A binder at this site on chorismate pyruvate-lyase from Methylophilaceae faced a mixed chemical problem: strands offering backbone hydrogen bonds and greasy side chains lay beside loops bearing charges of both signs.

Target sequence: MIWLKSPTIKGHEFSWLTEEGSLTERLKKEFNDVKVEVIYEGLALEEKTDYIREVIIKSHDKSMIYAHTRLKMNDLEDAWICLKTLGQQSLANILFKDPQISRRSLLYRVCEPEDVLYKHLKSLGYMREEIIWMRQSEWERFGKILLLTEVFLPNLFNQR

Starting 75-residue minibinder: DDDDFREALRLARELKAELKKRDAELFREGVTAVIELPGGSTIELDIDPEKYLGSDAGFAALVRELARKIREARR

All structures and binding outcomes here were computed, and none was measured in the lab. Each variant was built on the baseline, the best design up to that point.

At the start, the binder's first strand paired with target M1, W3 and K5 through backbone hydrogen bonds. Its first helix set L15 against target I2, and E18 and K21 near target E112.

The pair R22->F and E25->S was predicted to be tolerated, leaving the baseline in place. In the binder's loop, R22 had lacked a steady partner, whereas phenylalanine lay against target T8, V110, I131 and W133. In the second helix, serine lost the glutamate's faint contact with target T8 and K10. The added nonpolar contact brought no net gain.

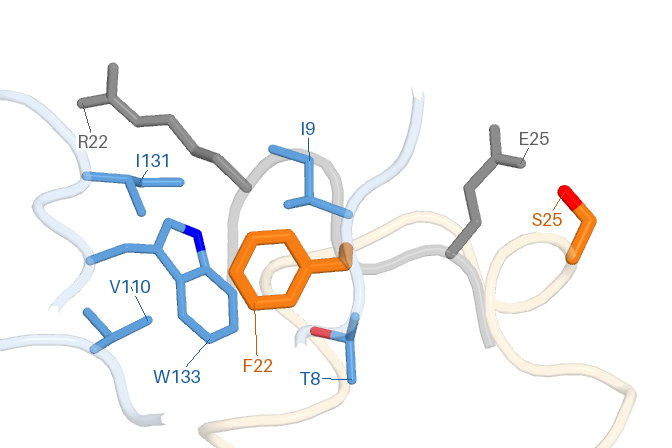
R22->F and E25->S near target T8, V110, I131 and W133, with the old binder overlaid on the new pose, old side chains gray, new ones orange and target residues blue. In every panel, a dashed line is a polar contact in that particular model; the text follows the consensus of the predictions, so the two can differ.

E36->A left predicted binding about the same and was not kept. This first-strand position lost its backbone hydrogen bond to target M1 and now only grazed it, while binder E18 and E25 gained contacts with target V110 and K10, respectively. The glutamate side chain appeared dispensable.

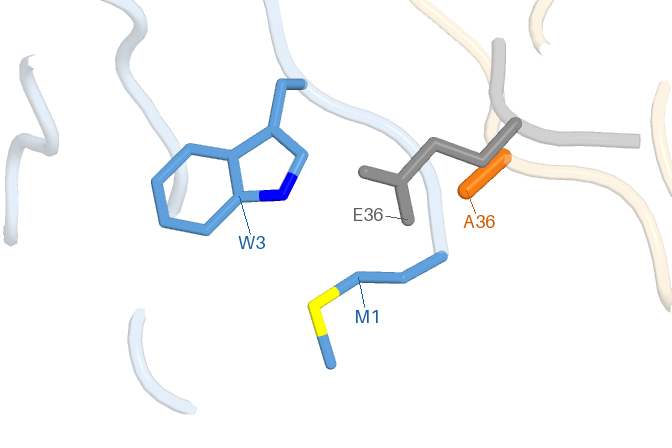
E36->A beside target M1 and W3.

L15->G was predicted to diminish binding and was dropped. The leucine had rested on target I2, and with glycine the complex could not be modelled confidently. Glycine removes the nonpolar side chain and tends to destabilize helices, and either effect could have contributed.

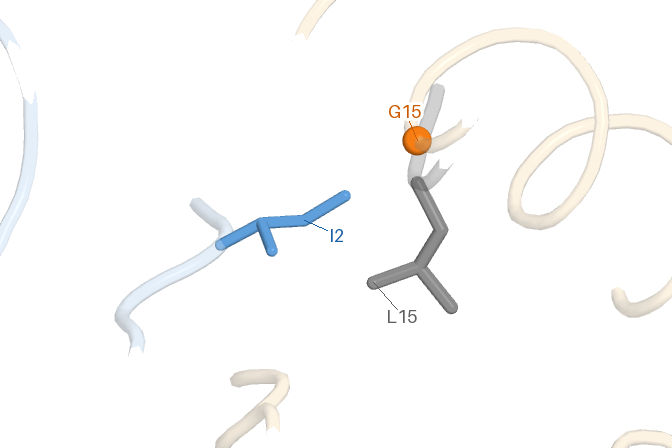
L15->G beside target I2.

Together, E36->F and E44->Q were predicted to be neutral, so the baseline stood. Phenylalanine kept the backbone bond to target M1 and added contact with W3 and L107. On the second strand, glutamine reduced a salt bridge with target K5 to a hydrogen bond. The effects may have cancelled, or both may have been small.

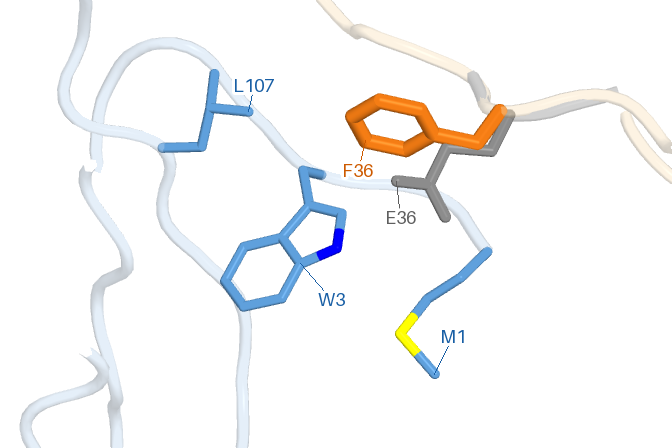
E36->F with target M1, W3 and L107.

E18->L was predicted to boost binding and became the baseline. The glutamate had sat close to the like charge of target E112, whereas leucine nestled against target L4. The gain probably came from exchanging repulsion for hydrophobic contact.

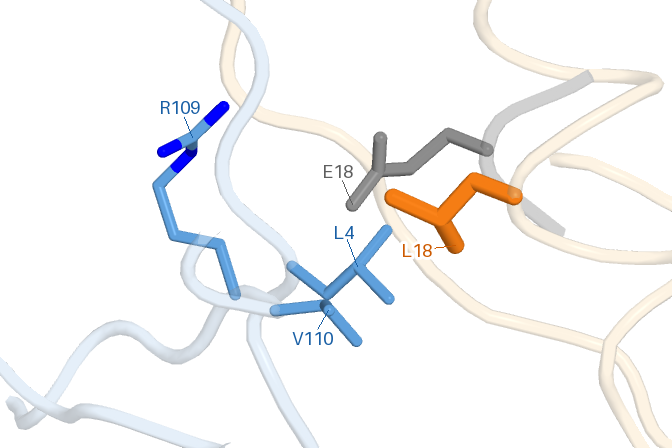
E18->L among target L4, R109 and V110.

Combining L15->F with E29->R gave a poorer predicted binder, which was discarded. Phenylalanine still touched target I2, but arginine in the second helix forfeited the salt bridge from E29 to target K10. Binder R28 also came near that lysine's like charge, and binder L26 lost target I9. Neither substitution was tested alone.

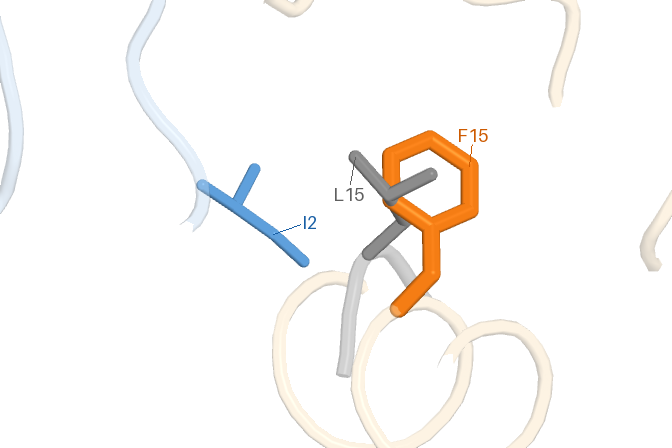
L15->F against target I2.

L18->Y was predicted to be damaging, and leucine stayed. Tyrosine left target L4 to lie on R109 and hydrogen-bond to the backbone of V110. Although binder R22 and F27 gained contacts, binder L11 and I35 both lost target I2, suggesting that the bulky ring shifted the binder away from that hydrophobic residue.

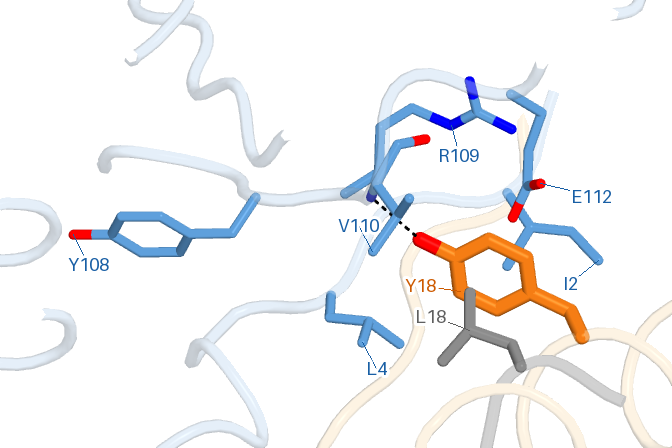
L18->Y with target I2, L4, R109, V110 and E112.

A variant carrying E14->F and V34->I was a poorer predicted binder and was set aside. Position 14 still met target I2, and position 34 kept its backbone bond to target W3 and its contacts with K5 and L107. Elsewhere, binder F27 gained target T8 and binder L26 lost target I9. These contacts did not clearly explain the decline.

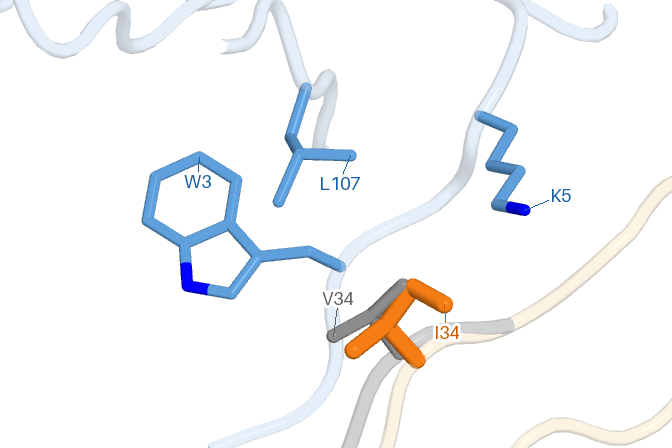
V34->I with target W3, K5 and L107.

R22->S with E29->R was predicted to be advantageous, and both entered the baseline. In the preceding baseline, R22 had hydrogen-bonded to target T8 and touched W133; serine kept only the T8 interactions. R29 again gave up the salt bridge to target K10, but binder D23 now formed one, along with a backbone hydrogen bond to target T8. The smaller serine may have let the two loops close together, although the substitutions were not separated.

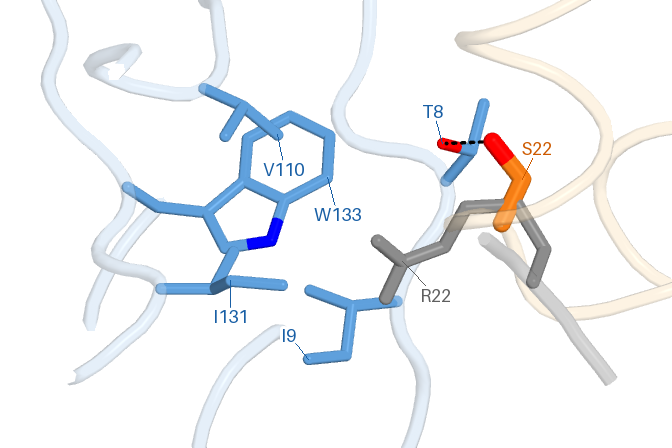
R22->S near target T8, I9 and W133.

The set E14->L, S22->N, F27->H and E36->N was predicted to diminish binding sharply and was rejected. L14 retained target I2, but N22 exchanged the hydrogen bond to target T8 for contact with W133. H27 lost the phenylalanine's contact with T8, and N36 kept its backbone bond to target M1 while losing W3. A looser hold on T8 was one plausible cause.

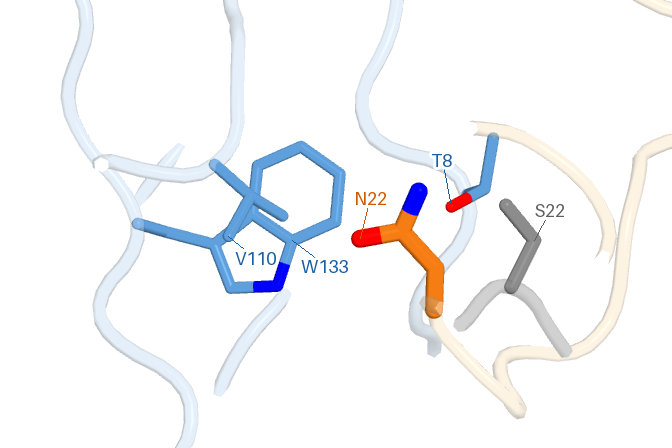
S22->N with target T8, V110 and W133.

S22->R plus D23->P made a far poorer predicted binder and was not adopted. Arginine left target T8 for V110 and a salt bridge with E112. Proline lost the aspartate's backbone bond to T8 and its salt bridge to target K10, consistent with its lack of both an amide hydrogen and a charge. Binder L18 and L26 also lost target L4 and K10, respectively.

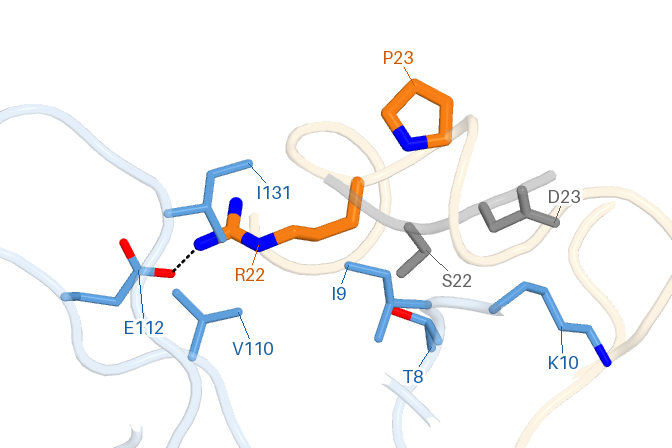
S22->R and D23->P with target T8, K10, V110 and E112.

L26->Y was predicted to be damaging, so the baseline was unchanged. In the second helix, leucine had covered target T8, I9 and K10; tyrosine gave up I9 and reached F14. Binder F27 lost target T8, while binder L19 gained target L4. The ring may have fitted this loop less well in these surroundings.

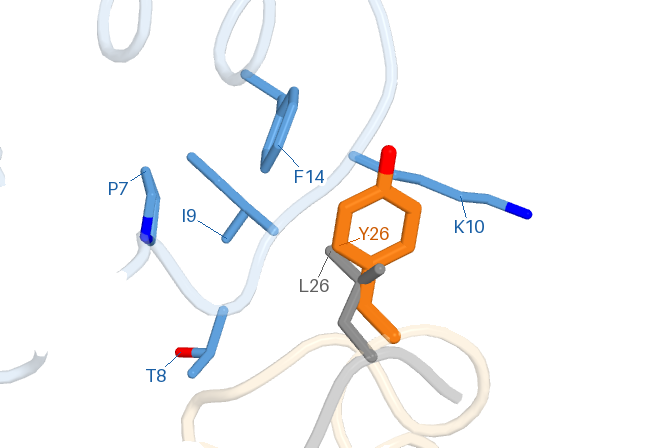
L26->Y along target T8, I9, K10 and F14.

L18->I yielded a better predicted binder and was carried forward. The side chain's contact moved from target L4 to I2. Isoleucine matches leucine in size and is similarly greasy, so the benefit presumably came from shape.

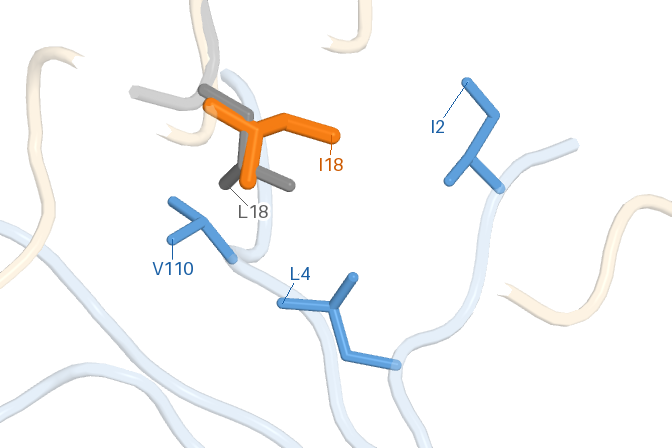
L18->I near target I2, L4 and V110.

I18->V, K21->E, L26->I and E36->K were jointly predicted to diminish binding, and none was retained. The shorter valine lost target I2 and only brushed L4 and E112. Reversing the charge at position 21 removed a salt bridge to target E112, and I26 kept target T8 and I9 but lost K10 and F14. Gains, including a hydrogen bond from K36 to target Q136 and a salt bridge from binder E25 to target K10, apparently did not compensate.

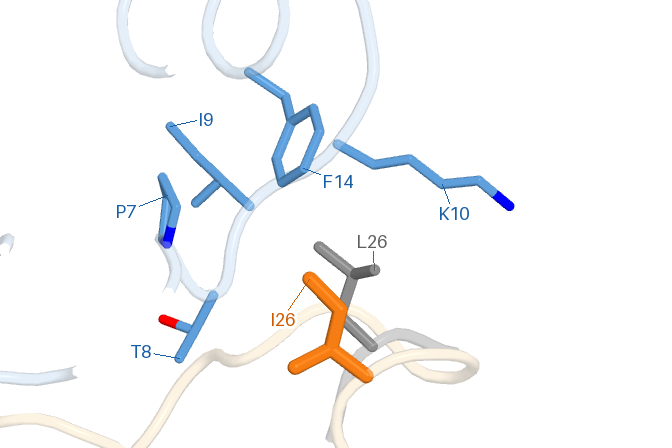
L26->I along target T8, I9, K10 and F14.

L15->Q was predicted to be severely damaging and was dropped. Glutamine still touched target I2, so lost contact was not the explanation. More likely, its polar amide was costly to bury against a hydrocarbon side chain.

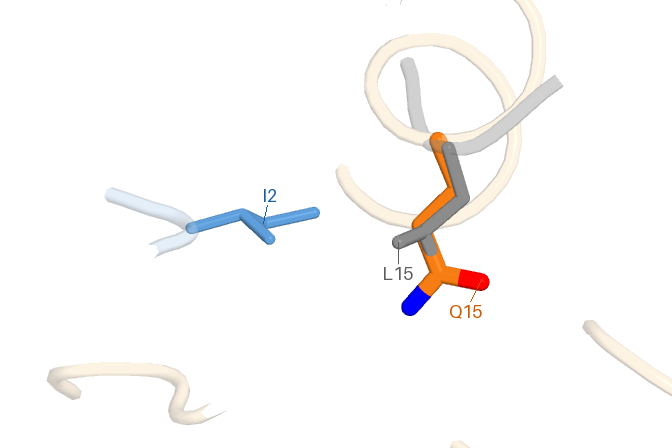
L15->Q against target I2.

A17->R, I18->L, K21->Y and L26->Y together were predicted to boost binding and formed the new baseline. A17 had lacked a steady partner, but arginine took over the salt bridge to target E112 from K21. Y21 spread across target V110, E112 and I131, and L18 touched target I2, R109 and E112. Y26 kept only target T8, while binder D23 added contact with target I9 and a hydrogen bond to the K10 backbone. Since L26->Y and leucine in place of I18 had each been less favorable alone, positions 17 and 21 were the likelier source of the gain, though neither was isolated.

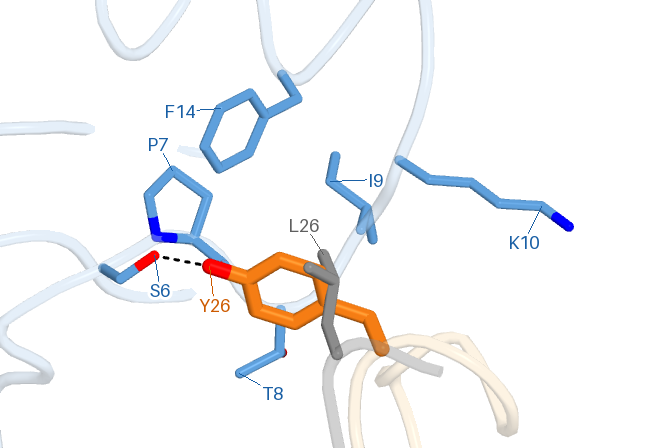
L26->Y near target T8, I9, K10 and F14.

D23->F was a poorer predicted binder, and aspartate was retained. Phenylalanine preserved the backbone bond to target T8 and still touched K10, but lost I9 and the hydrogen bond to the K10 backbone. A small polar side chain seemed better suited to this loop.

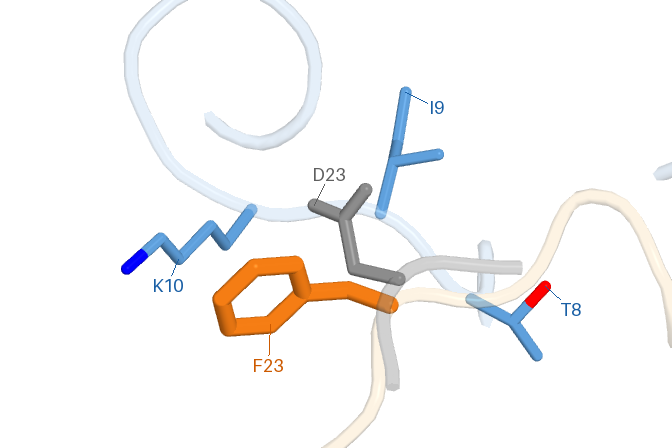
D23->F with target T8, I9 and K10.

The best design overall carried A17->R, E18->L, K21->Y, R22->S, L26->Y and E29->R. It was a far better predicted binder than the start, with a confidently modelled interface.

Final sequence: DDDDFREALRLARELKRLLKYSDAEYFRRGVTAVIELPGGSTIELDIDPEKYLGSDAGFAALVRELARKIREARR

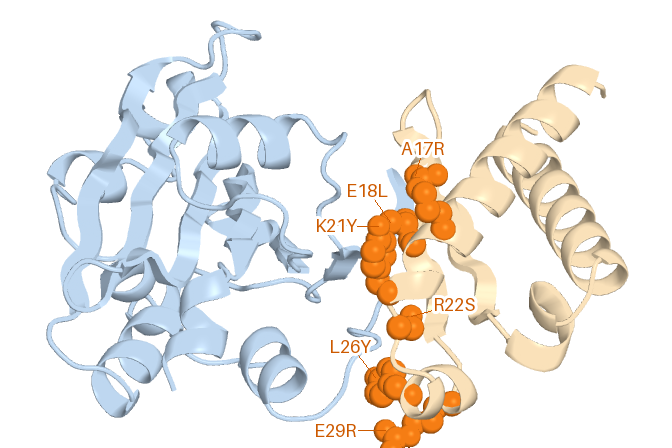
The final complex, with the target pale blue, the binder pale orange and side chains that differ from the start as orange spheres.

The predictions favored a binder that paired T32, V34 and E36 with the backbone of target K5, W3 and M1, with considerable freedom in the side chain at position 36. Above that strand, they favored aliphatic cover for target I2 and L4, notably leucine at 15 and leucine or isoleucine at 18. The preferred combination also set R17 against target E112, laid Y21 over target V110 and I131, and used the small, polar S22 and D23 to hydrogen-bond to the target loop from T8 to K10.

They disfavored glycine or glutamine at 15, glutamate or tyrosine at 18, and phenylalanine at 23, as well as combinations that broke the hydrogen bonds to target T8. Extra aromatic contact did not by itself ensure better predicted binding.